Nanobody substitutions against a LysM domain-containing protein

The target is a LysM peptidoglycan-binding domain-containing protein from Streptomycetaceae.

Target sequence, possibly a single domain: MTDYSNPNTRLTAPAYAWSVTLTRGPLKNGINPSRDCTGSYAAQPGDTVGTLLDGIKTWYSRQYNVPLQDVVLVRYSLREK

Starting nanobody, numbered sequentially along the chain: QVQLQESGGGLVQAGGSLRLSCTTSGRIDSDYLLSWFRQAPGEEREFVGAIGRGTGRTYYADSVKGRFTISRDNAKNTFYLQMNSLKTEDTAVYYCAARRYDFSFDSGGRPTYWGQGTQVTVSS

Predicted starting complex, target first:
Amino acid sequence: MTDYSNPNTRLTAPAYAWSVTLTRGPLKNGINPSRDCTGSYAAQPGDTVGTLLDGIKTWYSRQYNVPLQDVVLVRYSLREK
Amino acid sequence: QVQLQESGGGLVQAGGSLRLSCTTSGRIDSDYLLSWFRQAPGEEREFVGAIGRGTGRTYYADSVKGRFTISRDNAKNTFYLQMNSLKTEDTAVYYCAARRYDFSFDSGGRPTYWGQGTQVTVSS
């Protein structure tokens, strides 16, 4: 099974299904609302697990108007399609 | 609409160091991935490494990890490839590239913009 916990793991399949849980940091009172997002991704030359996750964080930042440094990835999973 | 230009290539002895620069123009913001690729004659273009413009995180091919370092200076619209402990197999034309992440979840990818390339030659 491919080790998707390593951000340098290359994305070698043509497409991936991904799931993430994201939240906004920093916490004021120890509770952050979280959001579950899913999608598909067509891998491009040079993509790794890490580049995909960076892309999702930047998309989340823009989509929900959250400063990028505040986006916290809580968990994720990837599956080849 | 994004233009890239590499500089810093040249001839260097094995074991030496060289620093490449890539200057970007046009609209580049935090949702761009900035990458280095290389191509030796008769071979396919090979991923070298990347840096997220917004996050600043770096990623490397196994063949260069530990020897090459990517960094960026967003104020100068420039990112760099520091190459140390160079080997003859590092000889190639090096290309910088930029692409915007496309995570609208139902659309195709955004175009990749490429530089023209800079030659790096490592002699024994």
């Amino acid at each position: 099974m491919t080790d998707y916990s390593n951000p340098n793991t290359r994305l070698t399949a043509p497409a991936y299904a991904w799931s993430v849980t994201l939240t906004r940091g920093p916490l004021k009172n120890g509770i952050n609302p979280s959001r579950d997002c899913t999608g598909s991704y067509a891998a491009q030359p040079g993509d790794t697990v890490g580049t995909l996750l960076d892309g999702i964080k930047t998309w989340y930042s823009r989509q929900y108007n959250v400063p990028l440094q505040d986006v916290v990835l809580v968990r994720y999973s990837l599956r080849e399609k | 609409q994004v233009q890239l230009q590499e500089s810093g290539g040249g001839l260097v002895q094995a074991g030496g160091s060289l620093r490449l620069s890539c200057t970007t123009s046009g609209r580049i913001d935090s949702d761009y991935l900035l990458s280095w690729f290389r191509q030796a004659p008769g071979e396919e273009r090979e991923f070298v490494g990347a840096i997220g413009r917004g996050t600043g995180r770096t990623y490397y091919a196994d063949s260069v990890k530990g020897r090459f370092t990517i960094s960026r200076d967003n104020a100068k619209n420039t990112f760099y490839l520091q190459m140390n402990s160079l080997k003859t197999e590092d000889t190639a034309v090096y290309y910088c590239a930029a692409r915007r992440y496309d995570f609208s979840f139902d659309s195709g990818g955004r175009p990749t913009y490429w530089g023209q390339g800079t030659q790096v030659t490592v002699s024994s």

All structures and binding outcomes here are computer predictions, not measurements.

The first variant makes the substitution R99T in CDR3, where the arginine forms a salt bridge with target D47, hydrogen bonds to Y41 and rests against Q44. It is predicted to bind more tightly and becomes the baseline. T99 keeps only the Q44 contact, while binder L33 now meets target G46 and D47, and binder T112 meets P45. A shorter side chain may let this target loop settle closer, outweighing the lost salt bridge.

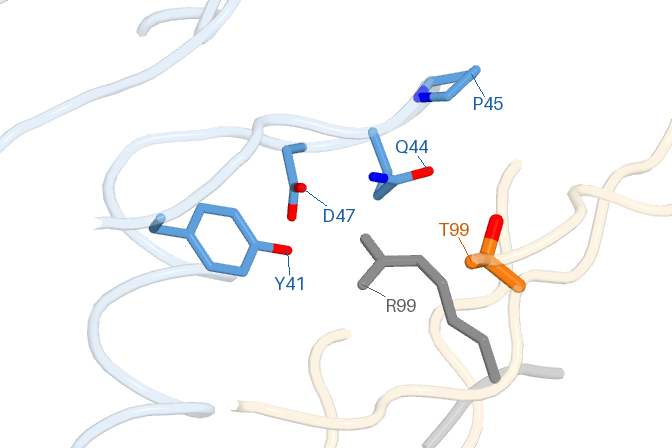
R99T near target Y41, Q44, P45 and D47, with the old side chain gray, the new one orange and target residues blue. Here and below, any dashes link polar atoms that lie close in one sampled model; a bond that most other predictions lack is treated as absent in the text.

S30M replaces a CDR1 serine that only grazes target R62. Computed binding goes down sharply. The variant has no reliable modelled placement, so the cause is uncertain, but methionine may be too bulky or too nonpolar for this site.

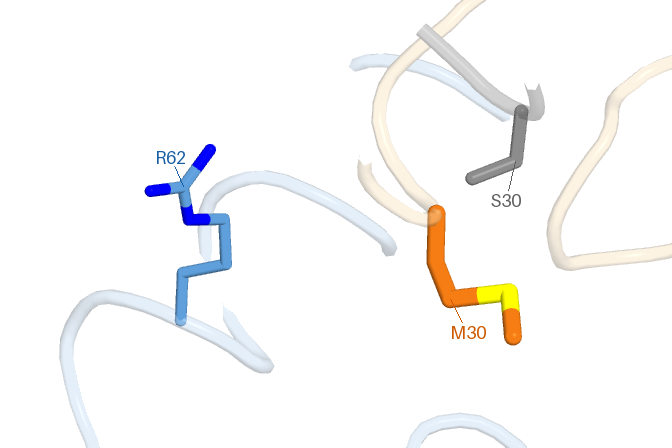
S30M beside target R62.

The next variant combines S30N, D31E and D106L. In CDR1, S30 lies near target R62 and D31 forms a salt bridge with it, while D106 in CDR3 brushes target S40. The calculation strongly disfavors the set and yields no dependable complex. Glutamate preserves the charge at position 31, so its extra length could matter, but any of the three changes may be responsible.

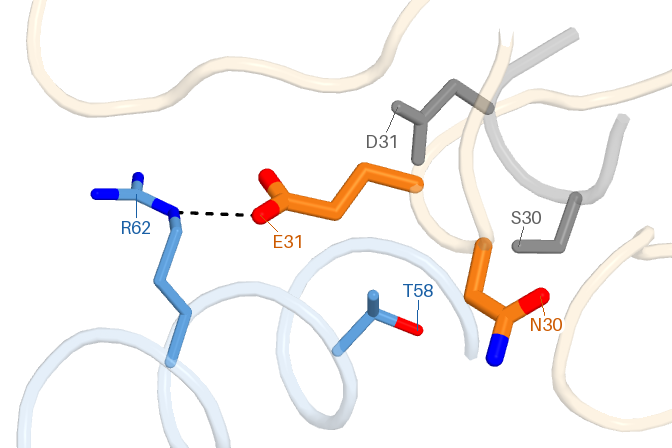
D31E and S30N with target T58 and R62.

R53Q changes a CDR2 arginine in light contact with D54, G55 and T58 on a target helix. It is predicted to bind much more weakly, with no clear docking position. Such marginal contacts do not explain so large a loss.

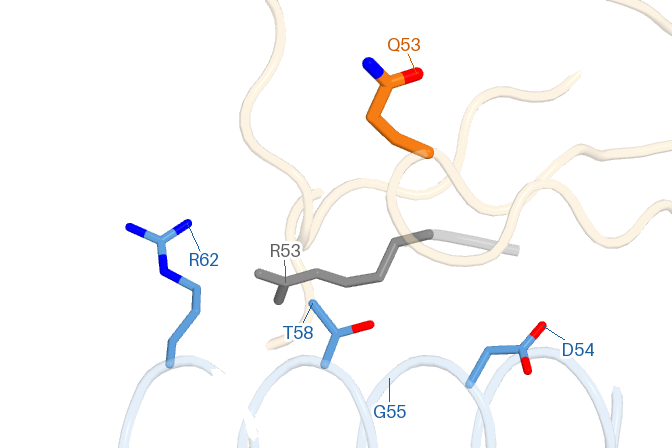
R53Q alongside target D54, G55, T58 and R62.

S35V, R57W and T112Q are tried together. Binder S35 skims target P45 and G46, binder R57 sits near the like charge of target K57, and binder T112 leans on P45. The combination is predicted to impair binding severely, and its geometry is unresolved. Larger side chains may crowd the interface, though their effects cannot be separated.

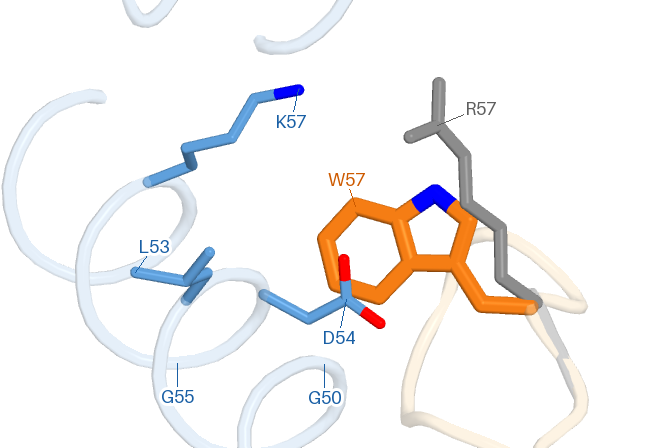
R57W, overlaid on the earlier design's pose, near target G50, D54 and K57.

R57S alone puts a small, neutral residue in place of the CDR2 arginine next to target K57. Computed binding goes down. S57 just reaches target D54, binder D29 gains a salt bridge with target R62, and framework W114 loses its packing against target P45. Removing an apparent repulsion is not enough here, perhaps because the binder shifts at the expense of its framework contact.

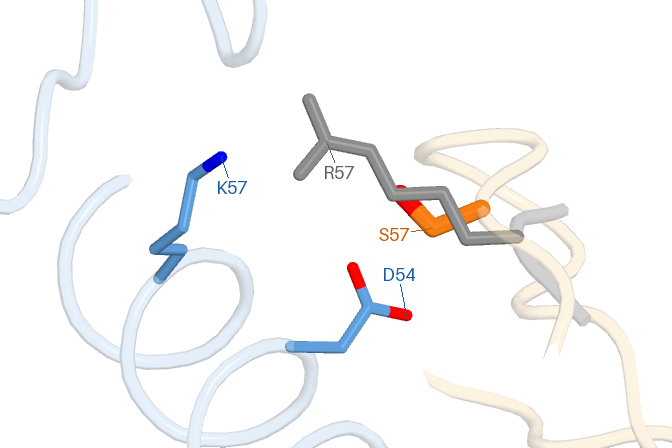
R57S with target D54 and K57.

R57S returns with S107G and R110K in CDR3, where S107 lightly touches target A42 and R110 borders A42 and Q44. This variant is favored by the calculation, and all three substitutions join R99T in the baseline. The new residues make only glancing contacts, and binder T55 trades its hydrogen bond to target D54 for packing on L68. Since R57S alone is disfavored, one or both CDR3 changes probably help, although the contacts do not show how.

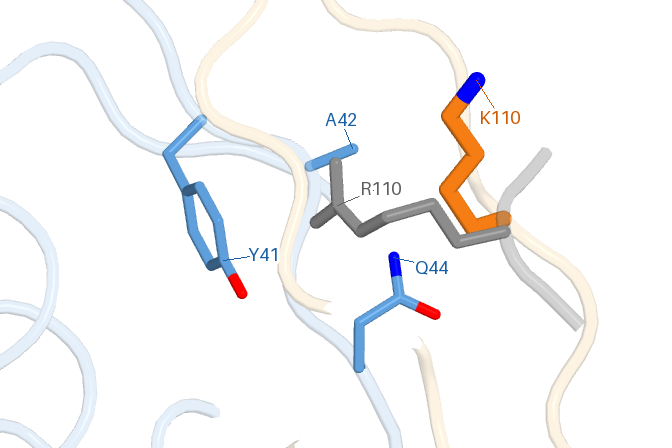
R110K near target Y41, A42 and Q44.

G54M, F105N and K110L follow. Binder G54 lies at the edge of target T58 and L68, F105 packs against target W18, and K110 grazes target Q44. The variant is predicted to bind far more weakly. M54 adds packing on T58 and L68 and L110 remains peripheral, but N105 leaves W18 and merely brushes target S40. Losing the aromatic contact is a plausible cause, though it is not tested alone.

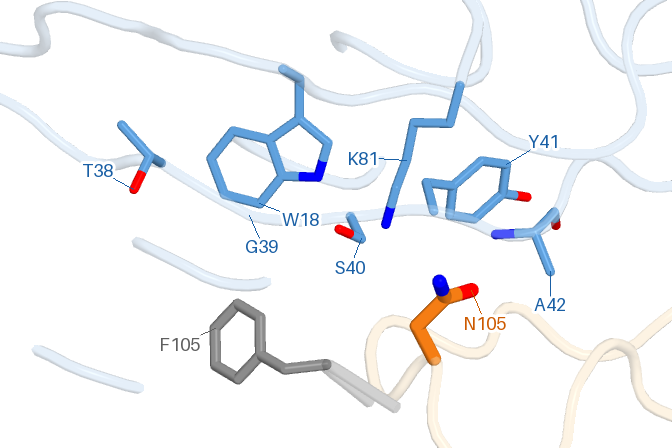
F105N with target W18, S40 and Y41.

G52K adds a long, charged side chain where a CDR2 glycine just meets target T51 and D54. Computed binding falls steeply, and no trustworthy pose emerges. Lysine could in principle pair with D54, but there is probably too little room for it against the helix.

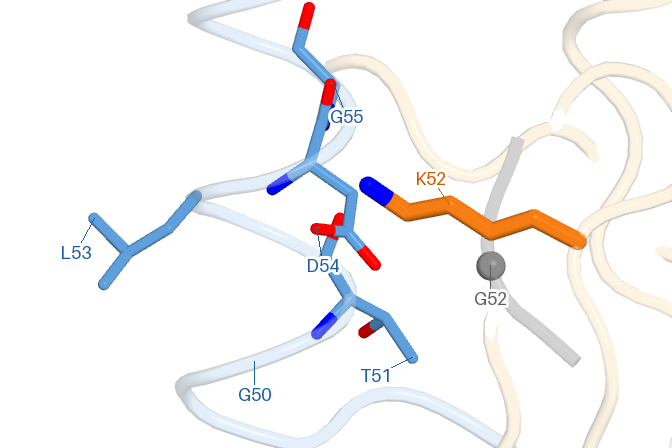
G52K, overlaid on the earlier design's pose, near target G50, T51 and D54.

Another variant carries D31S, R53A and G109K. Binder D31 forms its salt bridge with target R62, binder R53 now lies against target G55 and T58 close to that same arginine, and G109 skims target A42 and Q44. The set is strongly disfavored by the calculation. The salt bridge disappears, A53 has no lasting contact, and binder L33 loses target G46 and D47. K109 gains packing on A42, but the losses along the helix and loop likely dominate.

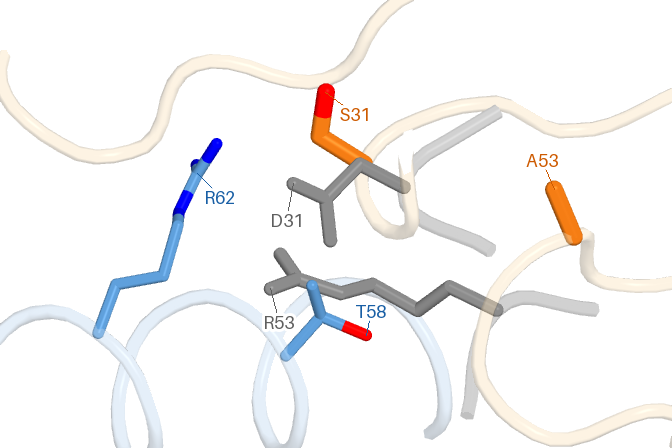
R53A and D31S near target T58 and R62, with the old binder overlaid on the new pose.

D31E, A50G and F105Q alter, respectively, the salt bridge partner of target R62, a CDR2 alanine bordering target G46 and T51, and the ring against target W18. They are predicted to impair binding greatly, leaving no credible arrangement to inspect. Both D31E and a polar residue at 105 have appeared in other strongly disfavored combinations, which makes them suspects without isolating either.

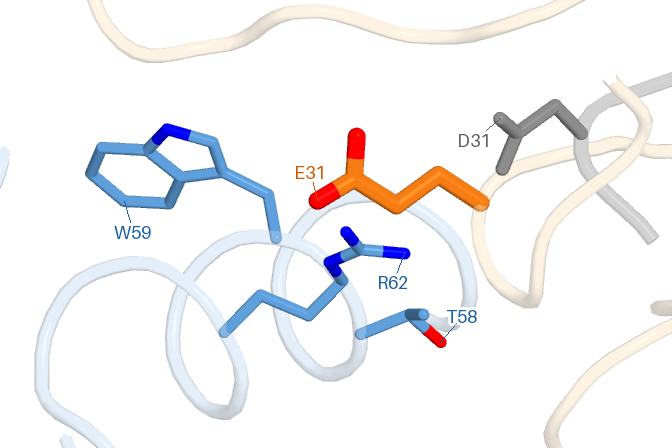
D31E beside target T58, W59 and R62.

S35Y replaces a CDR1 serine that scarcely reaches target G46. The variant is predicted to bind much more weakly and cannot be placed with confidence. A tyrosine ring may take up space needed by the target loop around P45 and G46.

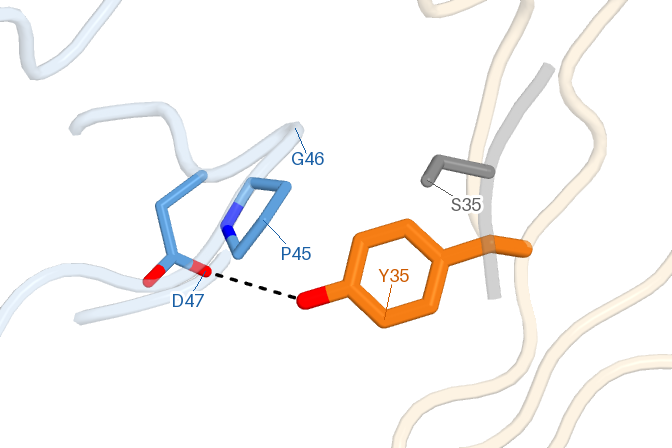
S35Y with target P45, G46 and D47.

R53K, Y101F and F103L come next. Binder R53 rests on target G55 and T58. Y101 contacts target Y41 and G55 and hydrogen bonds to the backbone of T51 and L52, while F103 sits among target W18, Y41, L52, G55, I56 and W59. Computed binding goes down. K53 loses T58, F101 still packs but lacks the hydrogen bonds, and L103 no longer reaches L52 or G55. Each conservative change gives something up, and the losses may add together.

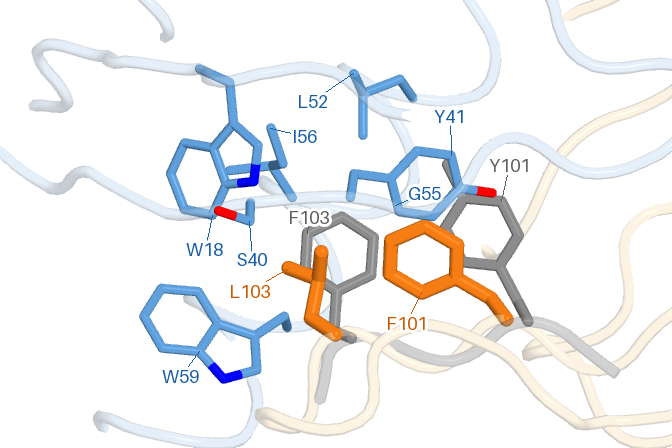
F103L and Y101F among target W18, Y41, L52, G55, I56 and W59.

Y101T, F105N and T112K all fall in CDR3, replacing the tyrosine bonded to the target helix, the phenylalanine on target W18 and the threonine on target P45. The calculation disfavors them heavily and gives no reliable structure for the complex. Removing two aromatic rings probably strips away much of the loop's packing, although the lysine may also contribute.

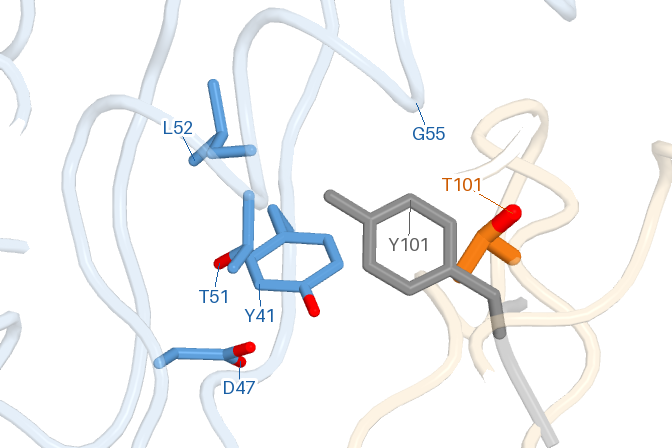
Y101T near target Y41, D47, T51, L52 and G55.

Y101F, F105W and G109R revisit the same two aromatic positions, along with the glycine beside target A42 and Q44. Predicted binding is essentially unchanged, and the baseline stays. W105 touches both target W18 and W59, F101 retains only target Y41, and R109 grazes Q44. Either the tyrosine hydroxyl is dispensable here or the larger ring at 105 offsets its loss.

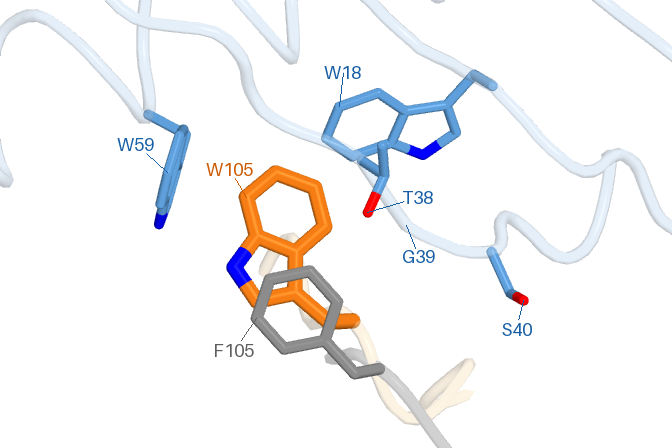
F105W with target W18, S40 and W59.

L33Y changes a CDR1 leucine that lies against target G46, D47 and T51. It is predicted to bind more weakly. Y33 keeps those contacts and adds hydrogen bonds to the side chain and backbone of D47, but binder Y59 loses target T48 and binder Y101 loses target Y41. The larger ring seems to gain its bonds at its neighbours' expense.

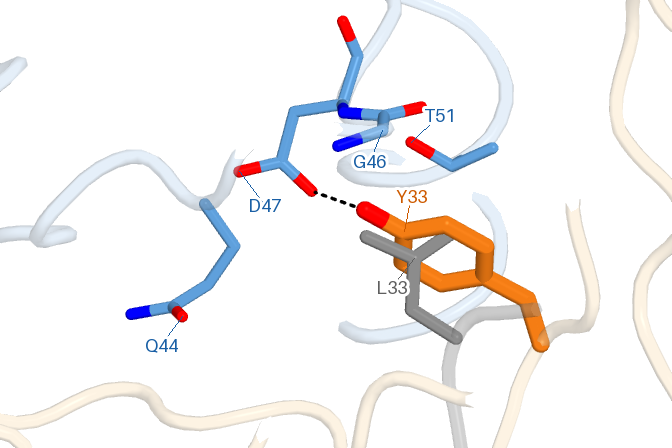
L33Y beside target Q44, G46, D47 and T51.

L33S, G52S and F105W change that same leucine, the glycine near target T51 and D54, and the phenylalanine on target W18. Computed binding goes up, and all three enter the baseline. S33 touches only T51, S52 packs against D54 and hydrogen bonds to it, and W105 has no persistent contact. Binder D29, S30 and D31 all gain interactions with target R62, while binder Y59 gives up some of its contacts. The serines may seat the helix better, with S52 fitting where lysine apparently cannot, but no single substitution can be credited.

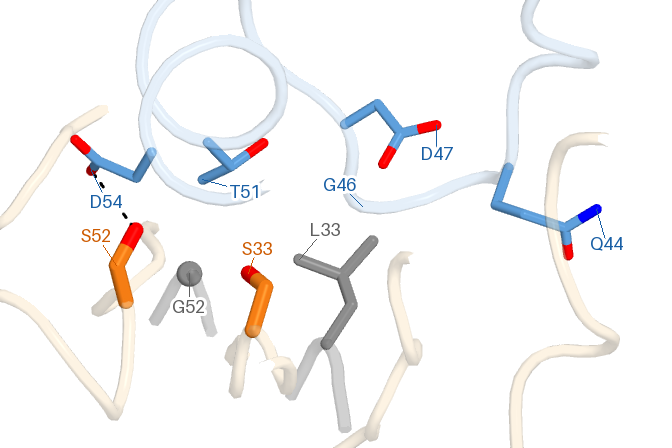
L33S and G52S with target G46, D47, T51 and D54.

T55G, F103L and K110E are made on this baseline, where binder T55 again hydrogen bonds to target D54, F103 occupies the hydrophobic pocket between target W18 and W59, and K110 brushes target Q44. The variant is predicted to bind far more weakly, with no well-defined pose. A lost hydrogen bond and a less well filled pocket could both matter, and an effect of the charge reversal cannot be excluded.

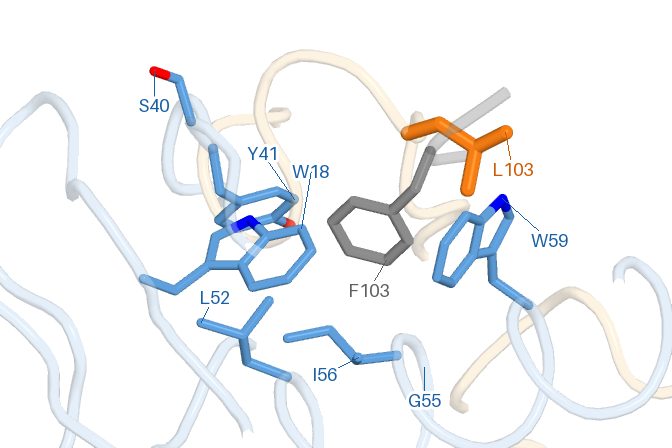
F103L, overlaid on the earlier design's pose, among target W18, Y41, L52, I56 and W59.

The best design overall carries L33S, G52S, R57S, R99T, F105W, S107G and R110K, and is predicted to bind much more tightly than the starting nanobody.

Its sequence is: QVQLQESGGGLVQAGGSLRLSCTTSGRIDSDYSLSWFRQAPGEEREFVGAISRGTGSTYYADSVKGRFTISRDNAKNTFYLQMNSLKTEDTAVYYCAATRYDFSWDGGGKPTYWGQGTQVTVSS

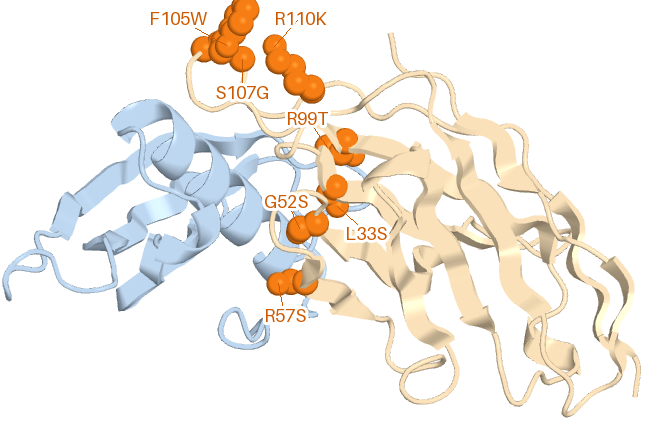
The whole final complex, with the target pale blue, the binder pale orange and side chains that differ from the start as orange spheres.

The predictions favor an aromatic core in CDR3. Binder F103 fills the pocket formed by target W18, Y41, L52, G55, I56 and W59, and Y101 packs beside it, hydrogen bonding to target D47 and T51. Position 105 accepts phenylalanine or tryptophan, even though the latter makes no steady contact in the best design. Every variant that removes one of these three rings is disfavored, always in company with other substitutions.

Along the target helix, the calculation favors short polar partners: binder D29, S30 and D31 around target R62, and binder S52 and T55, joined by Y59, bonding to target D54. The target loop from Q44 to T48 rests on binder T99 and T112 and on the framework rings F37, F47 and W114, which remain untested by substitution. Threonine is preferred to arginine at 99 despite the salt bridge it gives up.

The clearest changes to avoid, judging by the predictions for single substitutions, are large side chains at binder positions 30, 33, 35 and 52, and the loss of arginine at 53. Overall, the predictions favor keeping R53 and the CDR3 rings, with compact residues where the target's loop and helix approach the binder most closely.